# Reading mutations at a sigma factor interface

The surface covered by this 94-residue minibinder is a helical face of a Sigma-70 family RNA polymerase sigma factor from Clostridium, with a mix of aromatic, polar and charged side chains.

Target sequence: MDKEIYSLIKKRSEKGMELLINEYAPLIKAIVKKHLYNFPQYHEECINDVYLKIWNNITSFDKEKNILKNWIAAIAKYRAIDYKRKYLKTLEHINVKLEM

Starting binder: SKREELRRALDELAERAERGEITPEEFLDRFHDAFSELRDEAEEAGGATPDEKRMMSGIEMVLVAFDEARGDTEEPPTREEVRTFVERAREVLQ

In silico complex, binder last:
Amino acid sequence: MDKEIYSLIKKRSEKGMELLINEYAPLIKAIVKKHLYNFPQYHEECINDVYLKIWNNITSFDKEKNILKNWIAAIAKYRAIDYKRKYLKTLEHINVKLEM
Amino acid sequence: SKREELRRALDELAERAERGEITPEEFLDRFHDAFSELRDEAEEAGGATPDEKRMMSGIEMVLVAFDEARGDTEEPPTREEVRTFVERAREVLQ
């Protein structure tokens, strides 16, 4: 299944994304809910962005060094944490003074 | 340029981490924030250029690869992991 999903997405076939969603939607949703639990209003947007990142960056996946599941999970975690950081900043006055 | 701004932030934060002025975890936190702010600015200015999009996508994949290599660990990042991150990010920003 993972080889078929990878091959189809690399060939720019939308069927590959359909298969990926059918196989990995529960995993992606669980990761997003775990890391972005305080902001449920952004879950759907974050999940959609995860799918877009996979579609646009499949050539960055190295099938010789990793398995597709782990790569997908890492993207989902990165996106959820990025959303969390953005919206925590707007709710709190925690500021990183990077100009110093 | 956005590329040069991020390169300067990367180098400054990397130097502070090497000197022990900030922890590896603090380095990653601050760099992620600098990148996110720069990305938001590029998008607000009427959309990122193709070069900016490629640069930002490259940095995102470096962040993803870093997290992928660590798996589900809750241990803080090591100085060696930060050095590897810095090397890969520099390649994107050159």

All structures and outcomes here come from computation, not from measured affinities. Every mutation is in the binder, and each mutant is compared with the working design, the best so far.

## 1. Glu60Gln

Glu60, in binder helix 3, forms a salt bridge with target Lys53 and both hydrogen-bonds to and packs against target Tyr78. Is Glu60Gln predicted to enhance affinity, reduce it or be neutral?

It is predicted to reduce it. No reliable pose emerges, though the lost charge is a plausible cause.

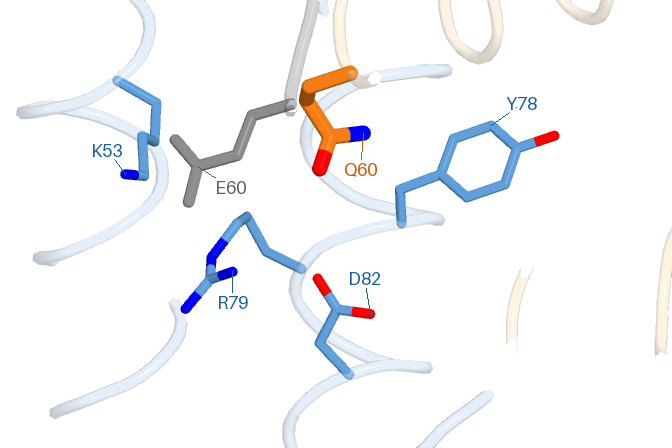
Glu60Gln near target Lys53, Tyr78, Arg79 and Asp82, with the old side chain gray, the new one orange and target residues blue. Dashes in these pictures mark polar contacts in a single prediction; the discussion ignores those that don't recur across predictions.

## 2. Glu12Tyr + Asp29Gln

Glu12, in helix 1, has no steady target contact; Asp29, in helix 2, pairs with target Arg85. How should this mutant rank in predicted binding?

About level with the working design. Tyr12 stays uninvolved and Gln29 only grazes Arg85. Binder His32 gains a hydrogen bond to Arg85, perhaps compensating, while binder Leu63 leaves target Tyr78.

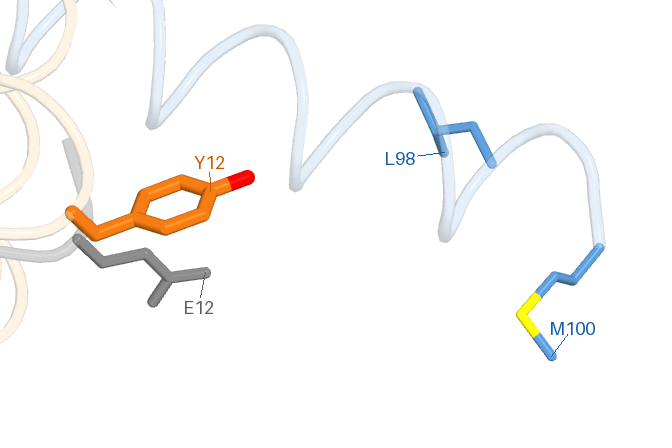
Glu12Tyr with target Leu98 and Met100.

## 3. Asp33Asn + Ala34Met

Asp33 also pairs with target Arg85, while Ala34 makes no lasting contact. Is this mutant a predicted improvement or regression?

Neither; it performs on par. Asn33 hardly reaches Arg85, and Met34 finds no partner. Either salt bridge to Arg85 seems dispensable while the other aspartate remains.

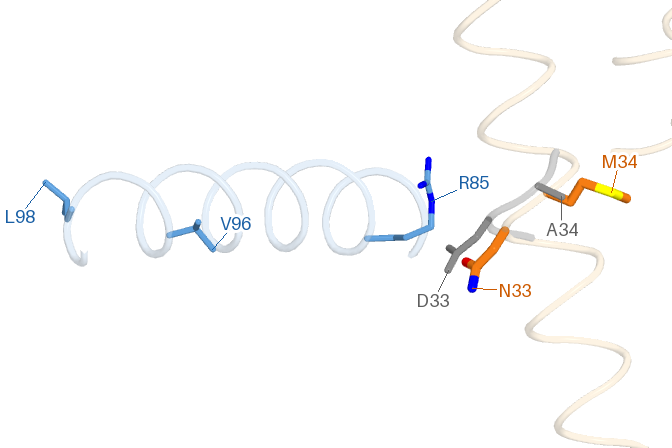
Asp33Asn + Ala34Met with target Arg85, Val96 and Leu98.

## 4. Glu37Gly

Glu37, in helix 2, only brushes target Lys89. What does Glu37Gly do to predicted affinity?

It leaves it about unchanged. Gly37 has no steady contact, so the glutamate probably contributes little.

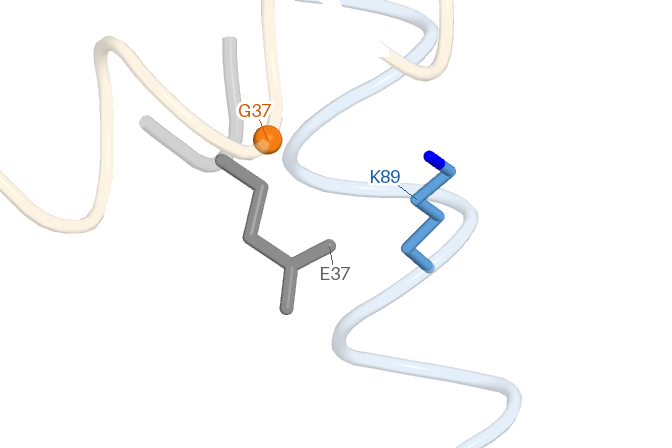
Glu37Gly with target Lys89.

## 5. His32Asp

His32, in helix 2, packs against target Tyr78 and Arg85. Does His32Asp enhance predicted binding?

No, it greatly reduces it, and the pose becomes uncertain. Aspartate probably cannot replace the ring's packing, and it brings negative charge near target Asp82.

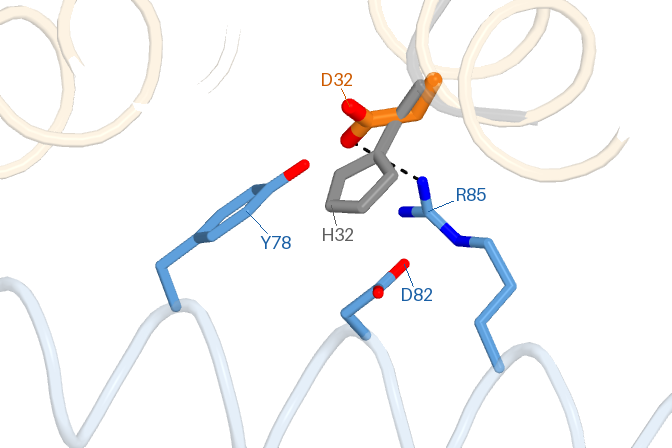
His32Asp with target Tyr78, Asp82 and Arg85.

## 6. Glu60Gly

Glycine removes the side chain that engages target Lys53 and Tyr78. If we make Glu60Gly, do we lose predicted affinity?

Yes, it falls. The complex cannot be placed with confidence, but as with glutamine, this arrangement appears to need the carboxylate.

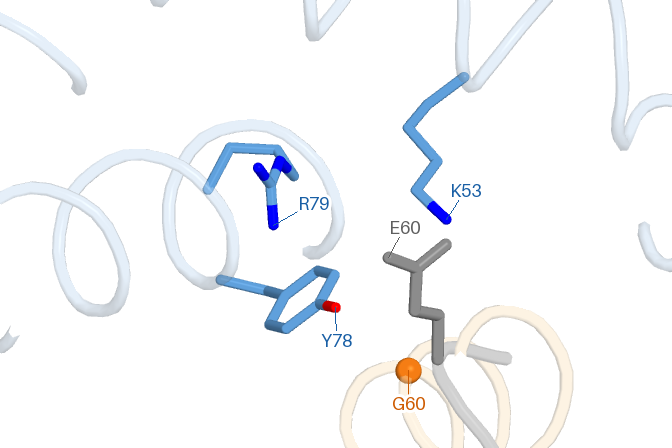
Glu60Gly with target Lys53, Tyr78 and Arg79.

## 7. Glu68Ile

Glu68, in helix 3, hydrogen-bonds to target Asn66 and rests against it and target Trp71. Which category fits the prediction for Glu68Ile: enhancing, reducing or neutral?

Affinity-enhancing, so this becomes the working design. Ile68 gives up the hydrogen bond, keeps both packing contacts and adds target Ala74. A nonpolar side chain likely suits this patch better than a charge that is costly to strip of water.

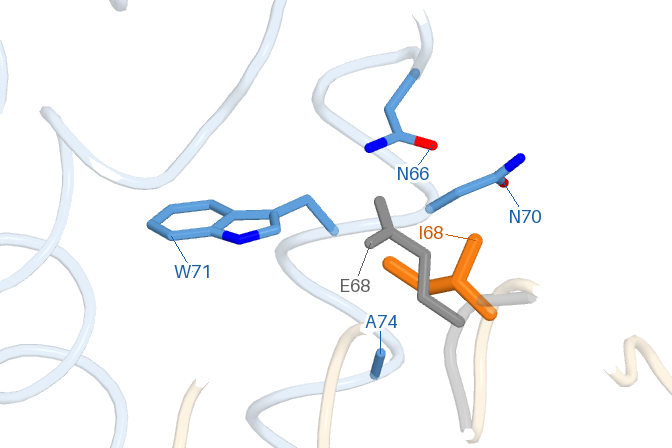
Glu68Ile with target Asn66, Asn70, Trp71 and Ala74.

## 8. Glu60Ile

Glu60 still holds target Lys53 and Tyr78. Where does Glu60Ile rank in predicted binding?

Far below the working design, with no trustworthy pose. Isoleucine can make neither polar bond, which presumably matters in this setting.

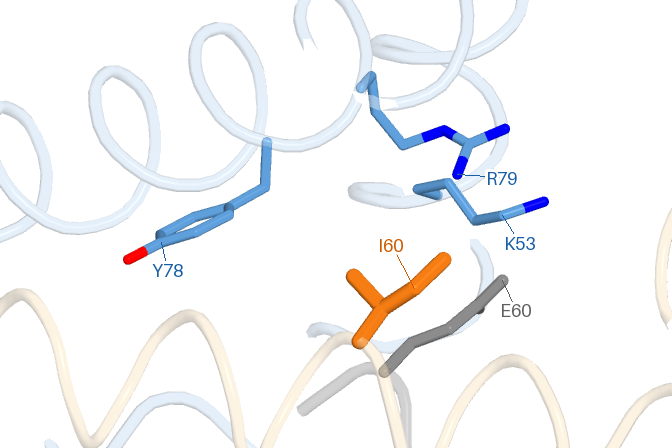
Glu60Ile with target Lys53, Tyr78 and Arg79.

## 9. Arg54Tyr

Arg54, in helix 3, has no steady target contact. For predicted binding, is Arg54Tyr an improvement or a regression?

A regression. Tyr54 also stays clear of the target, while binder Val64 loses its packing against target Ala74. Direct contacts do not explain the result.

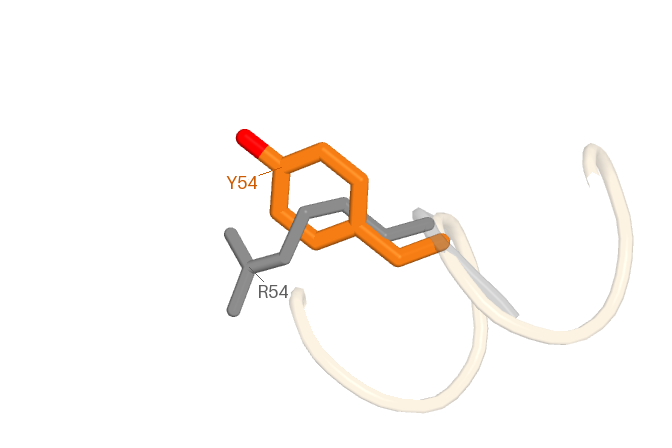
Arg54Tyr, with no target residue close enough to be drawn.

## 10. Arg39Asn

Arg39, in helix 2, hydrogen-bonds to target Tyr78 and pairs with target Asp82, despite lying near the like charge of target Arg79. What happens to predicted affinity with Arg39Asn?

It drops sharply. The shorter Asn39 scarcely reaches Arg79 or Asp82. Three other binder bonds go too: His32 to target Asp82, Asp33 to target Lys89 and Glu60 to target Tyr78. Arg39 seems to support a polar network that includes Glu60.

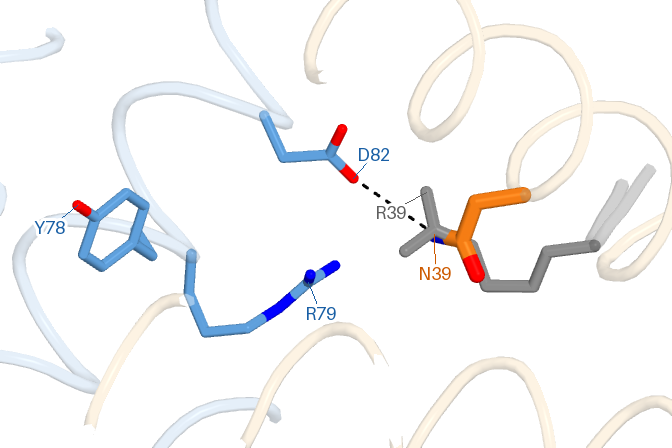
Arg39Asn with target Tyr78, Arg79 and Asp82.

## 11. Ser57Met + Glu60Ile

Ser57, in helix 3, lightly touches target Asn57; Glu60 binds target Lys53 and Tyr78. Does this pair enhance predicted binding?

No, it greatly reduces it. The pose shifts, with Met57 against target Asn57, Ser60, Trp71 and Ile75, and Ile60 against Tyr78. Binder Phe35 also reaches Tyr78, and binder Asp29 and Glu43 gain salt bridges, but His32 loses target Asp82 and Met61 leaves target Asn57 and Ser60. Added contacts do not guarantee a better design.

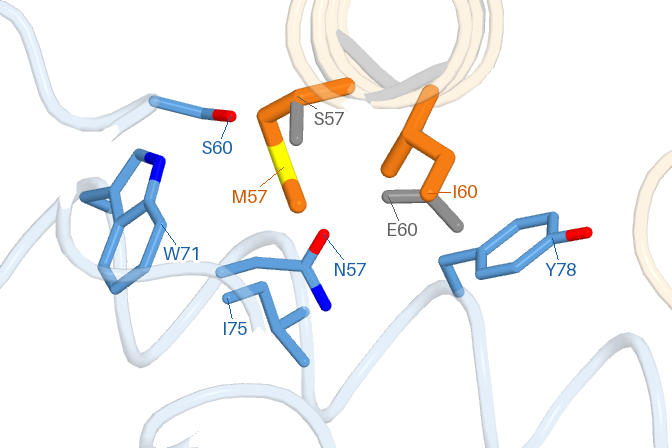
Ser57Met + Glu60Ile with target Asn57, Ser60, Trp71, Ile75 and Tyr78, the old binder laid onto the new pose.

## 12. Ser57Met

Here only Ser57, with its faint contact to target Asn57, changes. Do we lose predicted affinity with Ser57Met?

Yes, it falls steeply, and no dependable pose remains. The current arrangement may lack room for methionine.

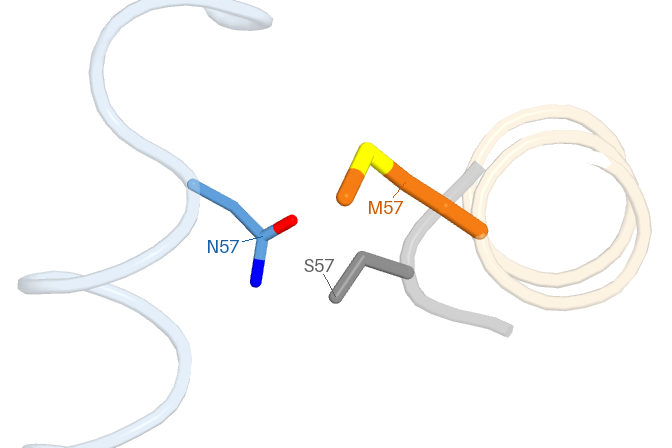
Ser57Met with target Asn57.

## 13. Arg39Asn + Glu60Ile

Binder Arg39 bonds to target Tyr78 and Asp82, and binder Glu60 to target Lys53 and Tyr78. Is replacing both predicted to be enhancing, reducing or neutral for affinity?

Enhancing, and both mutations join Ile68 in the working design, although each alone does far worse. The pose shifts: Ile60 and binder Phe35 pack against Tyr78, while Asn39 only skims Tyr78 and target Arg79. Binder Asp29 gains target Lys89, though Asp40 nears the like charge of Asp82 and Met61 and Val64 lose some packing.

Arg39 and Glu60 probably work as a pair. Removing one may strand the other's charge, whereas removing both allows nonpolar packing around Tyr78.

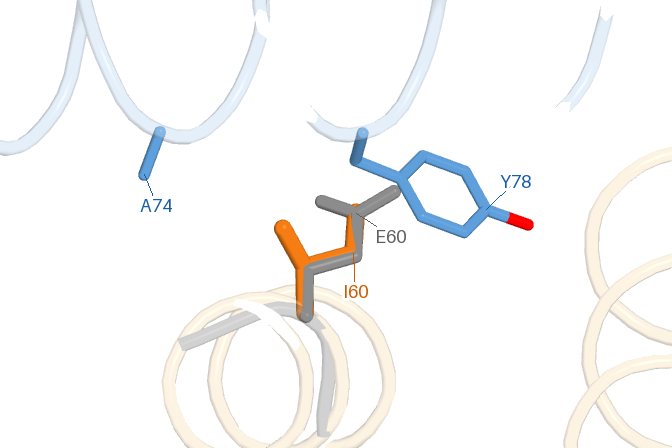
Glu60Ile with target Ala74 and Tyr78, the old binder laid onto the new pose.

## 14. His32Phe + Arg54His

His32 packs against target Tyr78 and Arg85 and hydrogen-bonds to target Asp82; Arg54 grazes target Ser60. How does this mutant rank in predicted binding?

Far below the working design, and its pose is unreliable. Phenylalanine cannot make histidine's hydrogen bond, but either mutation could be responsible.

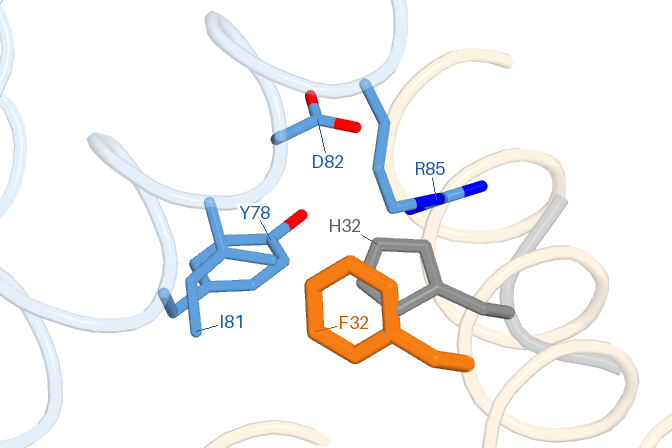
His32Phe with target Tyr78, Ile81, Asp82 and Arg85.

## 15. Arg54Ala

Arg54 makes only that marginal contact with target Ser60. Is Arg54Ala a predicted improvement or regression?

A large regression. Ala54 still grazes Ser60, yet binder Asp29 loses target Lys89 and His32 loses target Asp82. Local contacts do not account for this; the arginine may steady the binder or its pose indirectly.

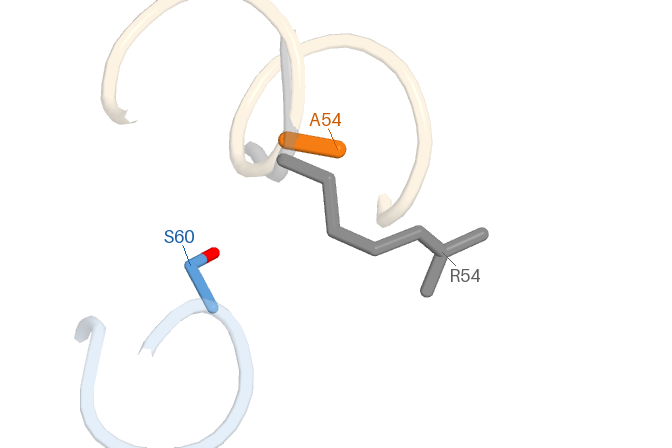
Arg54Ala with target Ser60.

## 16. Ser57Met

In the present working design, Ser57 hydrogen-bonds to target Trp71. What does Ser57Met do to predicted affinity here?

It raises it, and the mutation is carried forward. Met57 packs against target Lys53, Asn57, Ser60, Trp71 and Ile75. Binder Asn39 gains a hydrogen bond to target Lys53 and Arg54 settles against Ser60, while Glu43 loses its packing on that lysine.

The shifted pose apparently offers a pocket that flexible methionine can fill. This design differs from mutant 11 only by Asn39, so position 39 decides whether the combination pays.

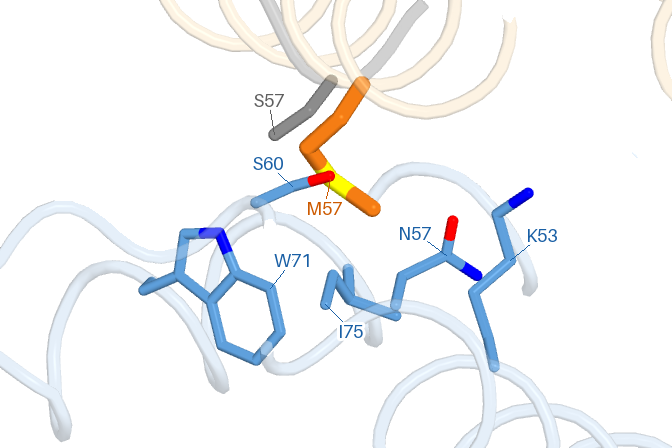
Ser57Met with target Lys53, Asn57, Ser60, Trp71 and Ile75.

## 17. Arg54Phe

Arg54 now packs against target Ser60. Does Arg54Phe enhance predicted binding?

No, it reduces it. Phe54 keeps that contact, so packing offers no explanation. Arginine's charge or its role within the binder may matter.

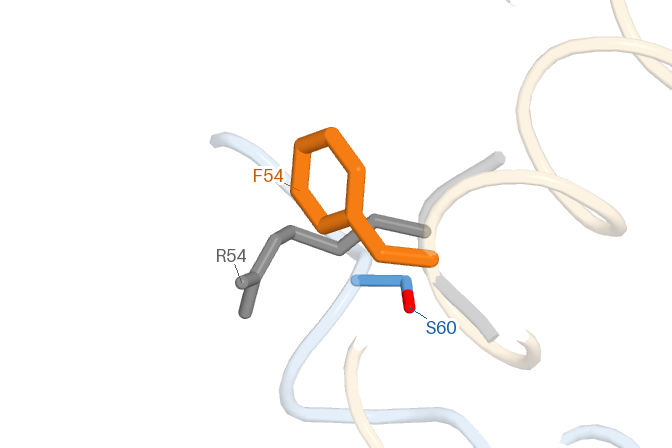
Arg54Phe with target Ser60.

## 18. Glu43Met + Ile68Leu

Glu43, in helix 2, forms a salt bridge with target Lys53; Ile68 now only brushes target Lys77. If we make both mutations, do we lose predicted affinity?

Yes, by a wide margin. Met43 packs against target Leu52 and Lys53, and Leu68 remains at the fringe of Lys77. The lost salt bridge is a likely cause, but neither mutation is tested alone.

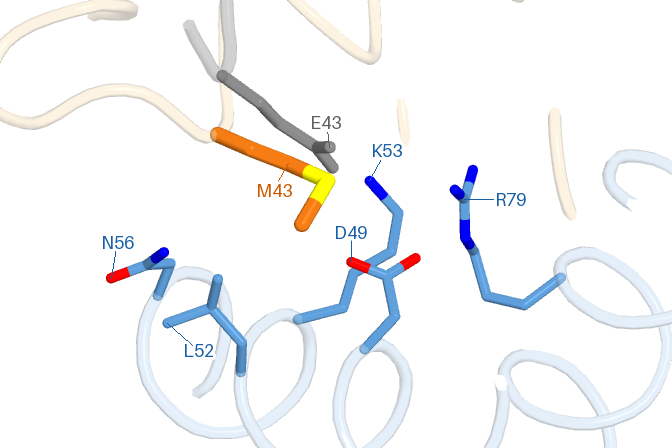
Glu43Met with target Asp49, Leu52, Lys53, Asn56 and Arg79.

## What this target wants

The best design carries Arg39Asn + Ser57Met + Glu60Ile + Glu68Ile. It ranks far above the start in predicted binding, with a confidently modelled interface.

Final binder: SKREELRRALDELAERAERGEITPEEFLDRFHDAFSELNDEAEEAGGATPDEKRMMMGIIMVLVAFDIARGDTEEPPTREEVRTFVERAREVLQ

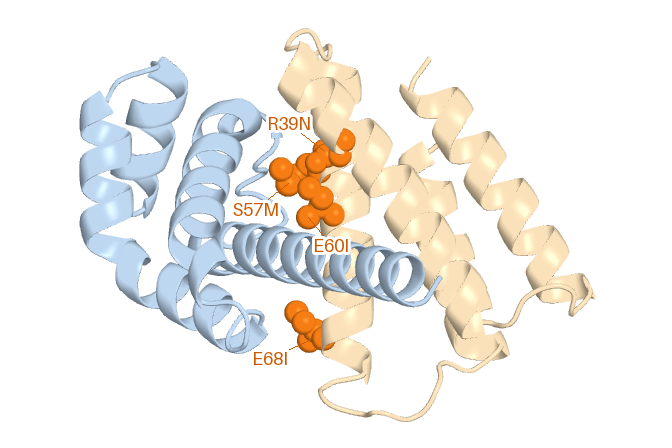
The whole final complex, with the target pale blue, the binder pale orange and side chains that differ from the start as orange spheres.

The predictions favor a nonpolar center. Binder Phe35, Ile60, Leu63 and Val64 surround target Tyr78, while Met57 and Met61 cover target Trp71 and its neighbors. Ile68 helps when introduced, although it ends up peripheral.

Around this center they favor polar partners. Binder His32 offers both a ring for packing and a hydrogen bond to target Asp82, which Ser36 also binds. Acidic binder residues meet the target's positive charges: Asp29 and Asp33 at Arg85 and Lys89, Asp40 at Arg79 and Lys86, Glu43 at Lys53, and Asp67 at Lys77. Binder positions 12, 34 and 37 appear tolerant in the starting design.

The predictions argue against replacing binder His32 or Arg54, changing only one of Arg39 and Glu60, or adding Met57 before both have changed. On this surface, Asn39, Ile60 and Met57 are favored as a set.